# Designing a minibinder for a single-stranded DNA-binding protein

The target is single-stranded DNA-binding protein from Mycobacteriales, possibly just one domain of it.

Target sequence: MYEANTAVVGRVVTHPTRRQLPNGEQVISFRLASTARRYDQNSGEWADAGTLYLTVSCWRKLVDGVEASLQRGDPVIAYGQLRSNEYTSRAGVERVDLEMRALALGPDLGRCHAPVQRKHFGEPPRPEPVQHPPTDDDRAGDPAIEHR

Starting binder: HLSVDIEELVDNPQKFSEDQIYDVIDILFHEPEKVLPYFSEELLERLKEAGEKNKSEPLNILYSTGLIEYDKYMQ

All structures and binding outcomes here are computed predictions, and none comes from an assay.

## Trial 1

Q: What happens with E41A in the binder's helix 4 and D71N in helix 5?

A: The pair is predicted to destabilize the complex greatly. Binder Glu41 has no lasting target contact, but Asp71 hydrogen-bonds to target Tyr87 and forms a salt bridge with target Arg95. Neutral Asn71 only rests against Tyr87, and binder Lys48 now lies near the like-charged Arg95. Losing the acid is a plausible cause, though the mutations are not separated.

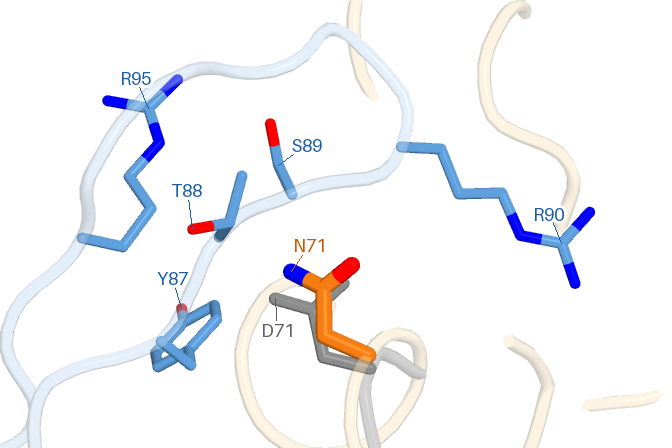
D71N near target Tyr87 and Arg95, with the old side chain gray, the new one orange and target residues blue. These views use one predicted model apiece and draw its polar contacts as dashes; the text follows the consensus of the predictions, so the two can differ.

## Trial 2

Q: How do E18K, I25T and H30N, all in helix 2, fare?

A: Together they are predicted to boost binding, and they enter the baseline. Like the histidine before it, Asn30 hydrogen-bonds to target Thr17 and the backbone of target His15. Binder position 18 stays clear of the target, and position 25 still grazes target Thr14. These nearly unchanged contacts do not explain the gain.

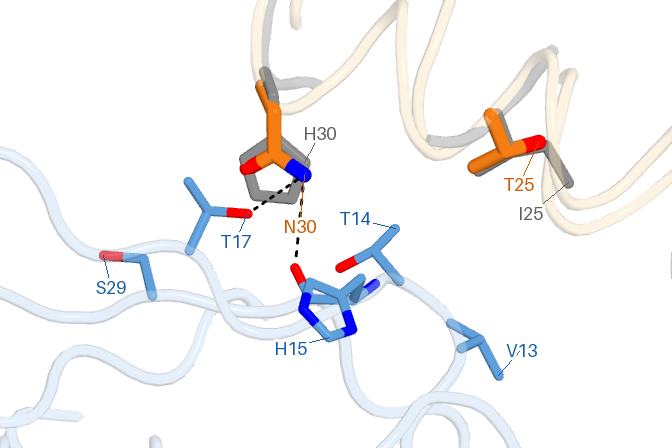
H30N and I25T with target Thr14, His15 and Thr17.

## Trial 3

Q: What about Y22E in helix 2, with L67R and D71Y in helix 5?

A: They are expected to hurt, so the baseline stays. Glu22 adds a salt bridge to target Arg72, and Arg67 adds one to target Asp97. However, Tyr71 gives up the aspartate's polar bonds, while binder Arg67 and Lys48 sit near target Arg95. Repulsion around that arginine may outweigh the new pairings.

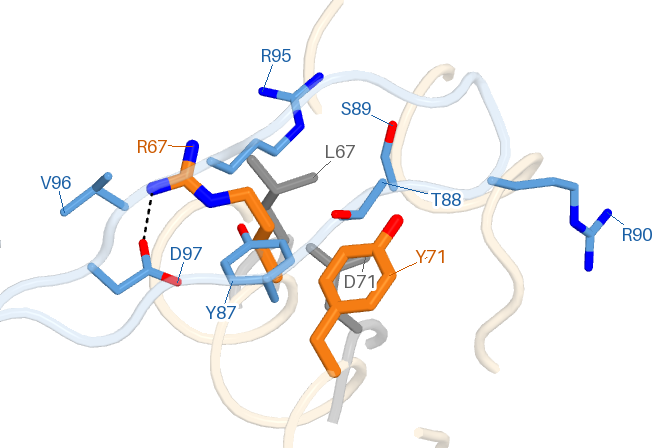
D71Y and L67R with target Tyr87, Arg95 and Asp97.

## Trial 4

Q: What follows from D71E and M74L in helix 5?

A: Predicted binding is about the same, and neither is kept. Glu71 retains the charge but loses the bonds to target Tyr87 and Arg95. Leu74 lies against target Arg90, as methionine did, and adds a backbone hydrogen bond. The effects may offset each other, or keeping a negative charge nearby may be enough.

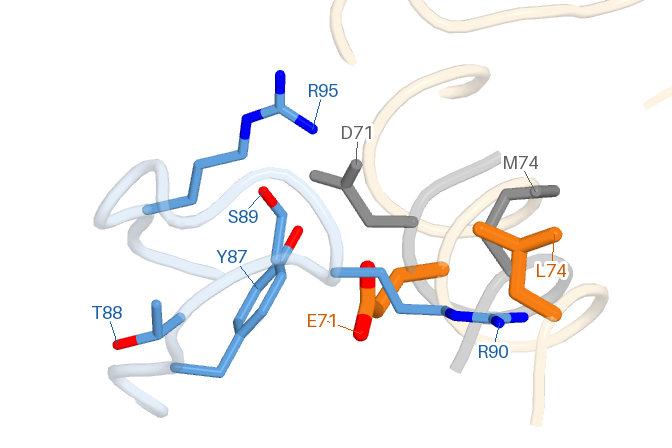
D71E and M74L with target Tyr87, Arg90 and Arg95.

## Trial 5

Q: How does the binder take N30Y with L67K?

A: It is far less likely to bind, by the model, and no reliable arrangement of the complex emerges. Tyrosine may be too bulky for Asn30's place beside target His15 and Thr17. Lysine could also be repelled by target Arg95, which Leu67 touches in the baseline.

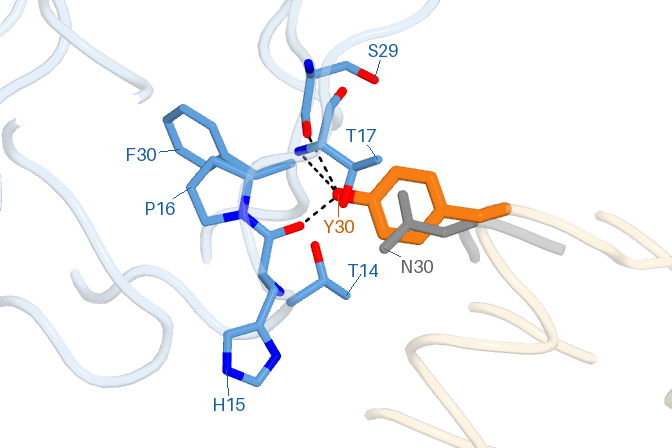
N30Y with target His15, Pro16 and Thr17.

## Trial 6

Q: What do N60K and S64N in helix 5 do?

A: They are predicted to stabilize the complex, and both join the baseline. Asn64 preserves the serine's hydrogen bond to target Arg31 and its contact with target Tyr53, while position 60 still only brushes Tyr53. The longer amide might meet the arginine more comfortably, but the contacts show no clear cause.

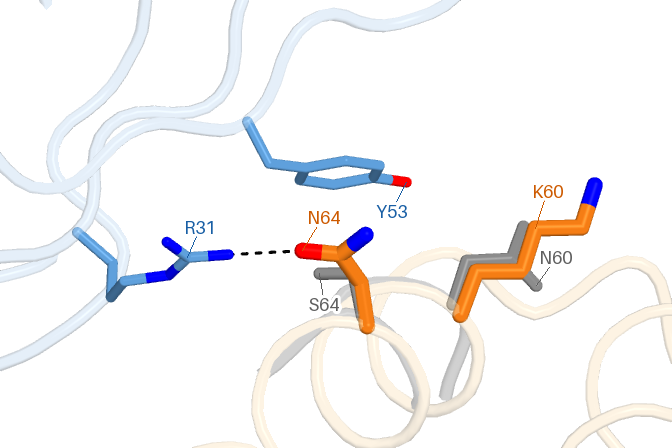
S64N and N60K with target Arg31 and Tyr53.

## Trial 7

Q: What is the effect of Y22F, F29Y and E57W?

A: The set is predicted to diminish binding sharply. Binder Phe29 nestles among target Thr14, Ser29, Phe30, Arg31 and Thr55. Tyrosine there gains a hydrogen bond to target Ser29 but loses touch with Thr55, suggesting that the hydroxyl shifts a well-fitted ring. Binder Thr65 also loses its bond to target Arg31. Phe22 keeps the old contacts, and Trp57's new packing against target Arg11 and Val13 does not rescue the design.

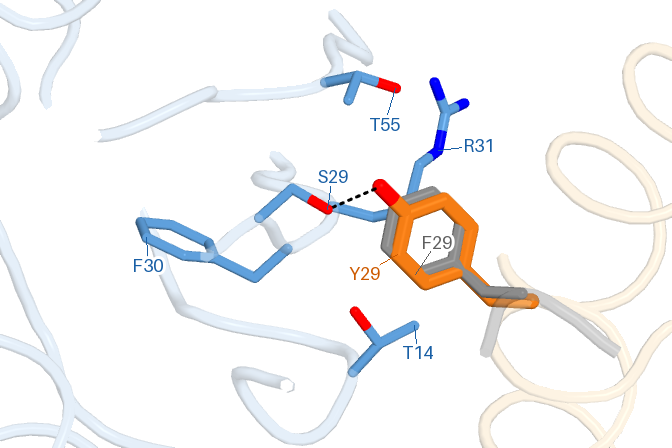
F29Y with target Thr14, Ser29, Phe30, Arg31 and Thr55.

## Trial 8

Q: Where do D19Y, N64H and M74K lead?

A: This combination is expected to hurt. His64 still touches target Tyr53, but neither it nor binder Thr65 now hydrogen-bonds to target Arg31. Tyr19 remains peripheral, and Lys74 stays against target Arg90. The binder shifts, and its Lys72 pairs with target Asp97, apparently too little to make up for the loss at Arg31.

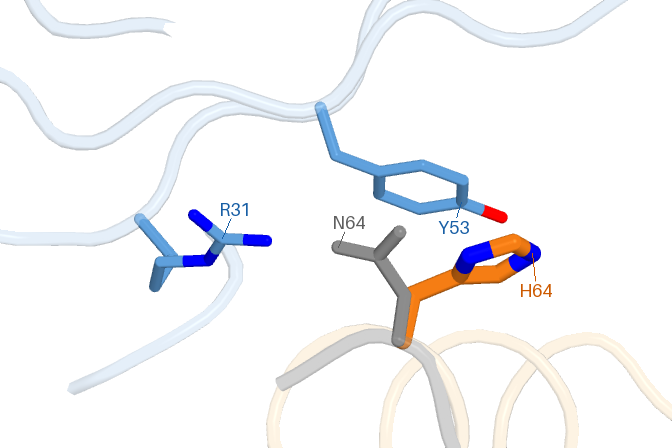
N64H with target Arg31 and Tyr53.

## Trial 9

Q: How do L67Q and D71I in helix 5 turn out?

A: They are predicted to destabilize the complex severely, leaving the binder's placement uncertain. Isoleucine cannot supply Asp71's polar bonds to target Tyr87 and Arg95, and glutamine replaces the nonpolar leucine lying against Arg95. Either change could be responsible.

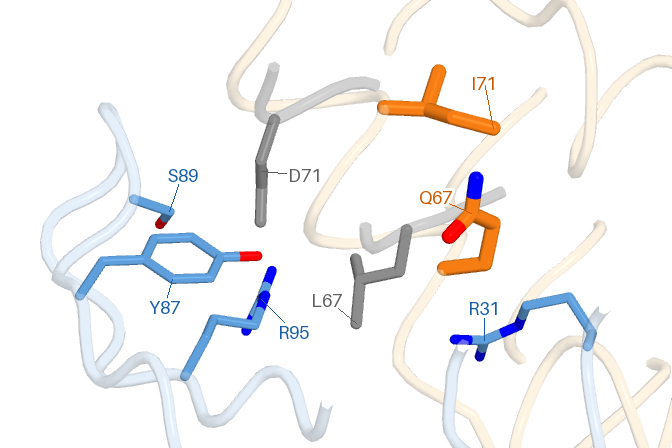
D71I and L67Q near target Tyr87 and Arg95, with the designs superimposed.

## Trial 10

Q: What comes of N30M and N64W?

A: By the model, binding becomes much less likely. Met30 still touches target Thr17 but loses the hydrogen bonds to it and to the His15 backbone. Trp64 lies across target Arg31, Tyr53 and Leu54 without hydrogen-bonding to the arginine. Extra nonpolar surface seems a poor exchange for these polar links.

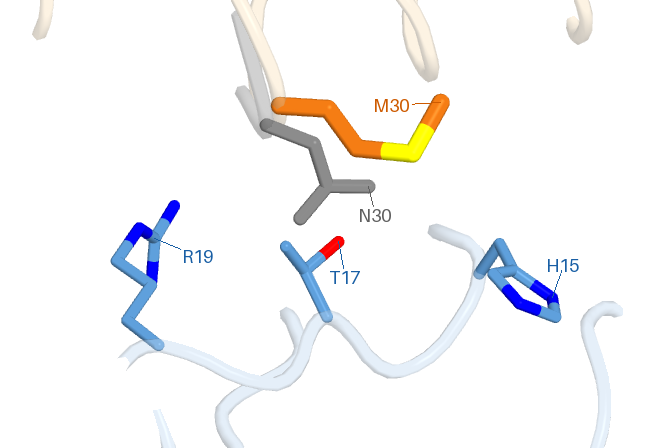
N30M with target His15, Thr17 and Arg19.

## Trial 11

Q: What if the binder carries D26L, T65S and L67F?

A: A steep drop in binding is predicted, with no dependable binding position. In the baseline, Asp26 hydrogen-bonds to the backbone of target His15 and forms a salt bridge with target Arg72. A leucine side chain can do neither. The changes at binder Thr65, a partner of target Arg31, and at Leu67 may contribute too.

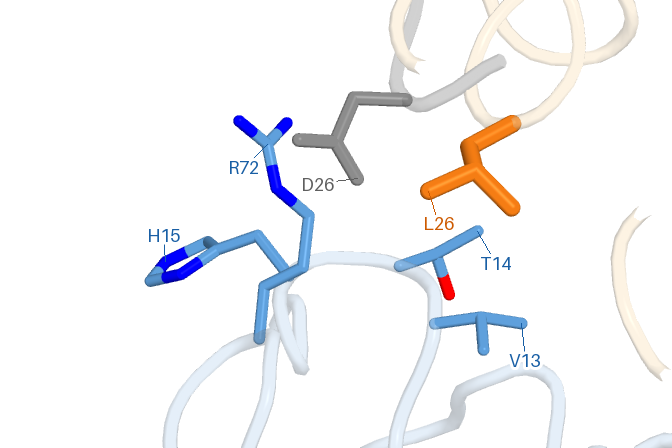
D26L near target Thr14, His15 and Arg72, with the designs superimposed.

## Trial 12

Q: And D26L paired with D71K?

A: This is expected to hurt badly, and the model cannot place the binder with confidence. Each interface helix loses an acid that pairs with a target arginine, and Lys71 would bring positive charge toward target Arg95. Since D26L again has company, its own cost remains unknown.

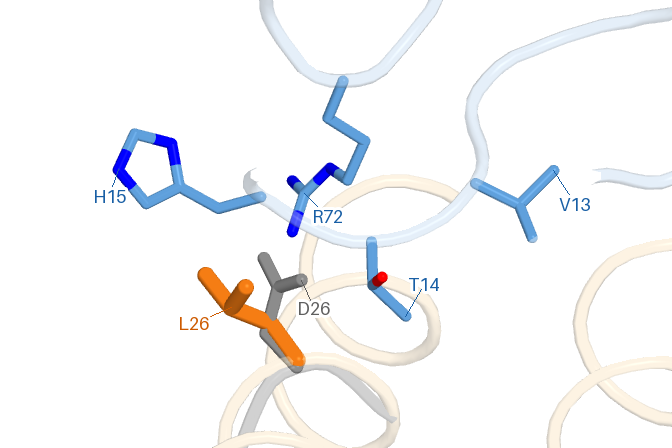
D26L beside target Val13, Thr14, His15 and Arg72, with the designs overlaid.

## Trial 13

Q: What do D23W, F29Q and I61E bring?

A: They are predicted to diminish binding drastically, and the complex has no trustworthy geometry. Tryptophan removes Asp23's salt bridge to target Arg72, and glutamine replaces the closely packed Phe29 ring. Glutamate puts charge where Ile61 meets target Val13, Ala33 and Tyr53. Each is a plausible mismatch.

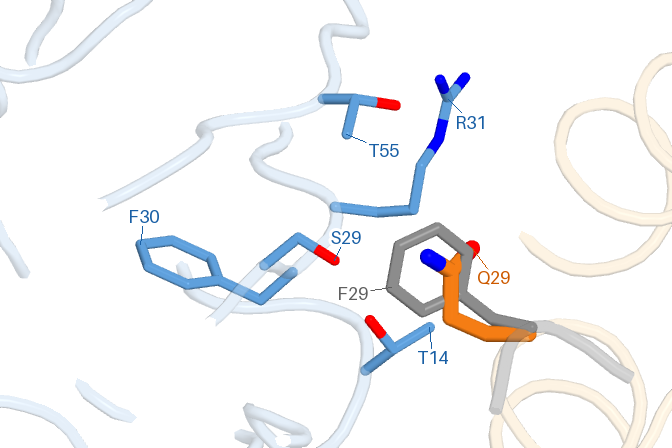
F29Q with target Thr14, Ser29, Phe30, Arg31 and Thr55.

## Trial 14

Q: How does the design respond to D19P, E57A and D71E?

A: It is far less likely to bind, by the model, which finds no convincing fit. Binder Asp19 and Glu57 only skim target Arg72 and Thr35, respectively, but proline could disturb helix 2. Glu71 is tolerated in trial 4, although there it comes with Leu74, so it cannot be cleared here.

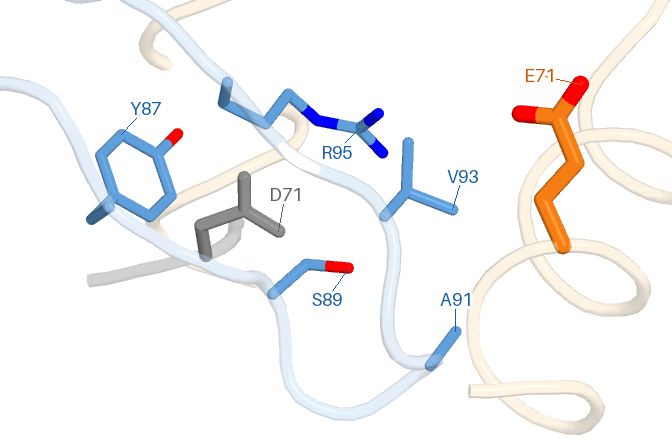
D71E near target Tyr87, Ser89 and Arg95, with the designs superimposed.

## Trial 15

Q: What results from D19Y, D26E and K60L?

A: The trio is predicted to destabilize the complex greatly. Glu26 keeps the aspartate's contacts with target Thr14, His15 and Arg72, while Tyr19 and Leu60 hardly reach the target. Yet binder Asn30 loses its hydrogen bond to the target's His15 backbone. The longer acid may nudge helix 2, though the contacts only partly explain so large a drop.

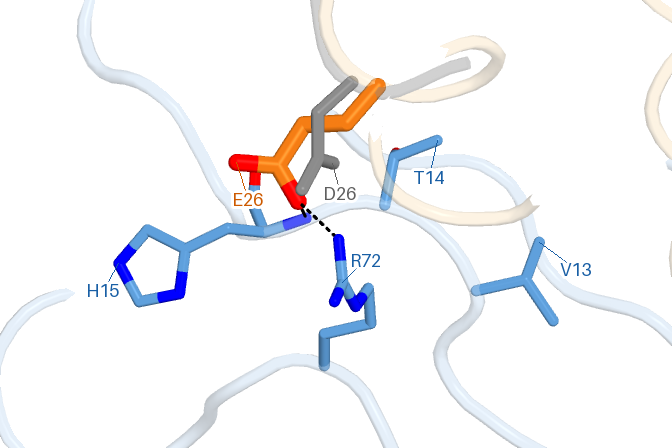
D26E with target Thr14, His15 and Arg72.

## Trial 16

Q: What happens with D19E and L28V in helix 2?

A: They are expected to help, and both enter the baseline. Where Asp19 only grazed target Arg72, the longer Glu19 forms a salt bridge, while binder position 28 has no lasting target contact. The added reach is the likeliest explanation, though it is not tested alone. The gain comes despite binder Thr65 losing its hydrogen bond to target Arg31.

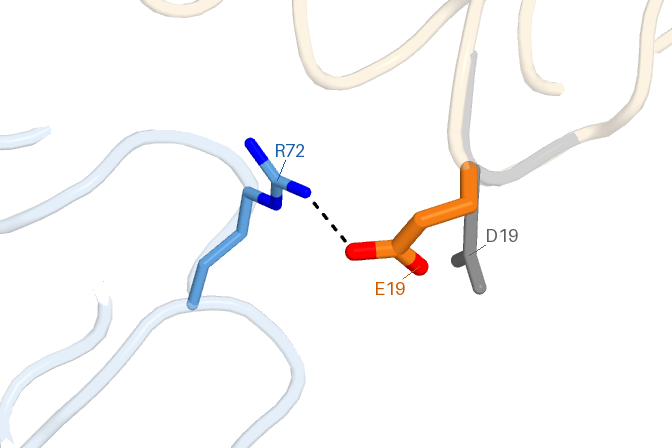
D19E with target Arg72, with the designs superimposed.

## What this target wants from a binder

The best design carries E18K, D19E, I25T, L28V, H30N, N60K and S64N, and is predicted to bind far better than the starting one.

Final binder: HLSVDIEELVDNPQKFSKEQIYDVTDIVFNEPEKVLPYFSEELLERLKEAGEKNKSEPLKILYNTGLIEYDKYMQ

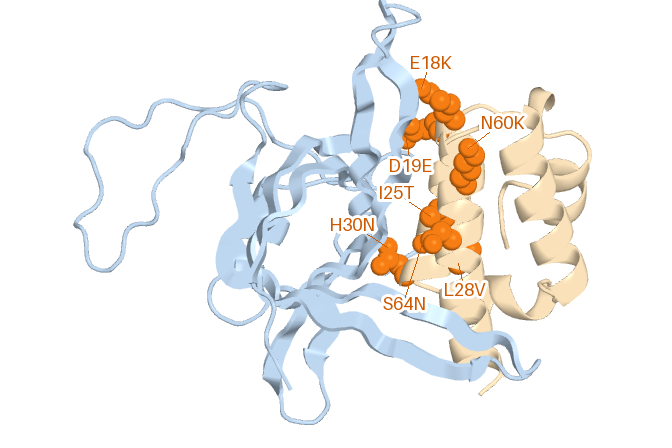
The whole final complex, with the target pale blue, the binder pale orange and side chains that differ from the start as orange spheres.

On the binder's helix 2, the predictions favor acids around target Arg72, namely Glu19, Asp23 and Asp26, with Tyr22 lying against the arginine. They favor phenylalanine at 29, against the target strands, and a compact polar residue such as asparagine at 30 to bond with target His15 and Thr17.

On helix 5, they favor asparagine at 64 for target Arg31 and aspartate at 71 for target Tyr87 and Arg95. Nonpolar Ile61, Leu67, Ile68 and Met74 cover target Val13, Arg95, Asp97 and Arg90, respectively.

Because mutations come in groups, these preferences are inferences. The predictions disfavor removing the acids at 26 or 71, bringing positive charge near target Arg95, adding polar groups at 29, and placing bulky side chains at 30 or 64. A new contact seldom seems to repay the disruption of an established one.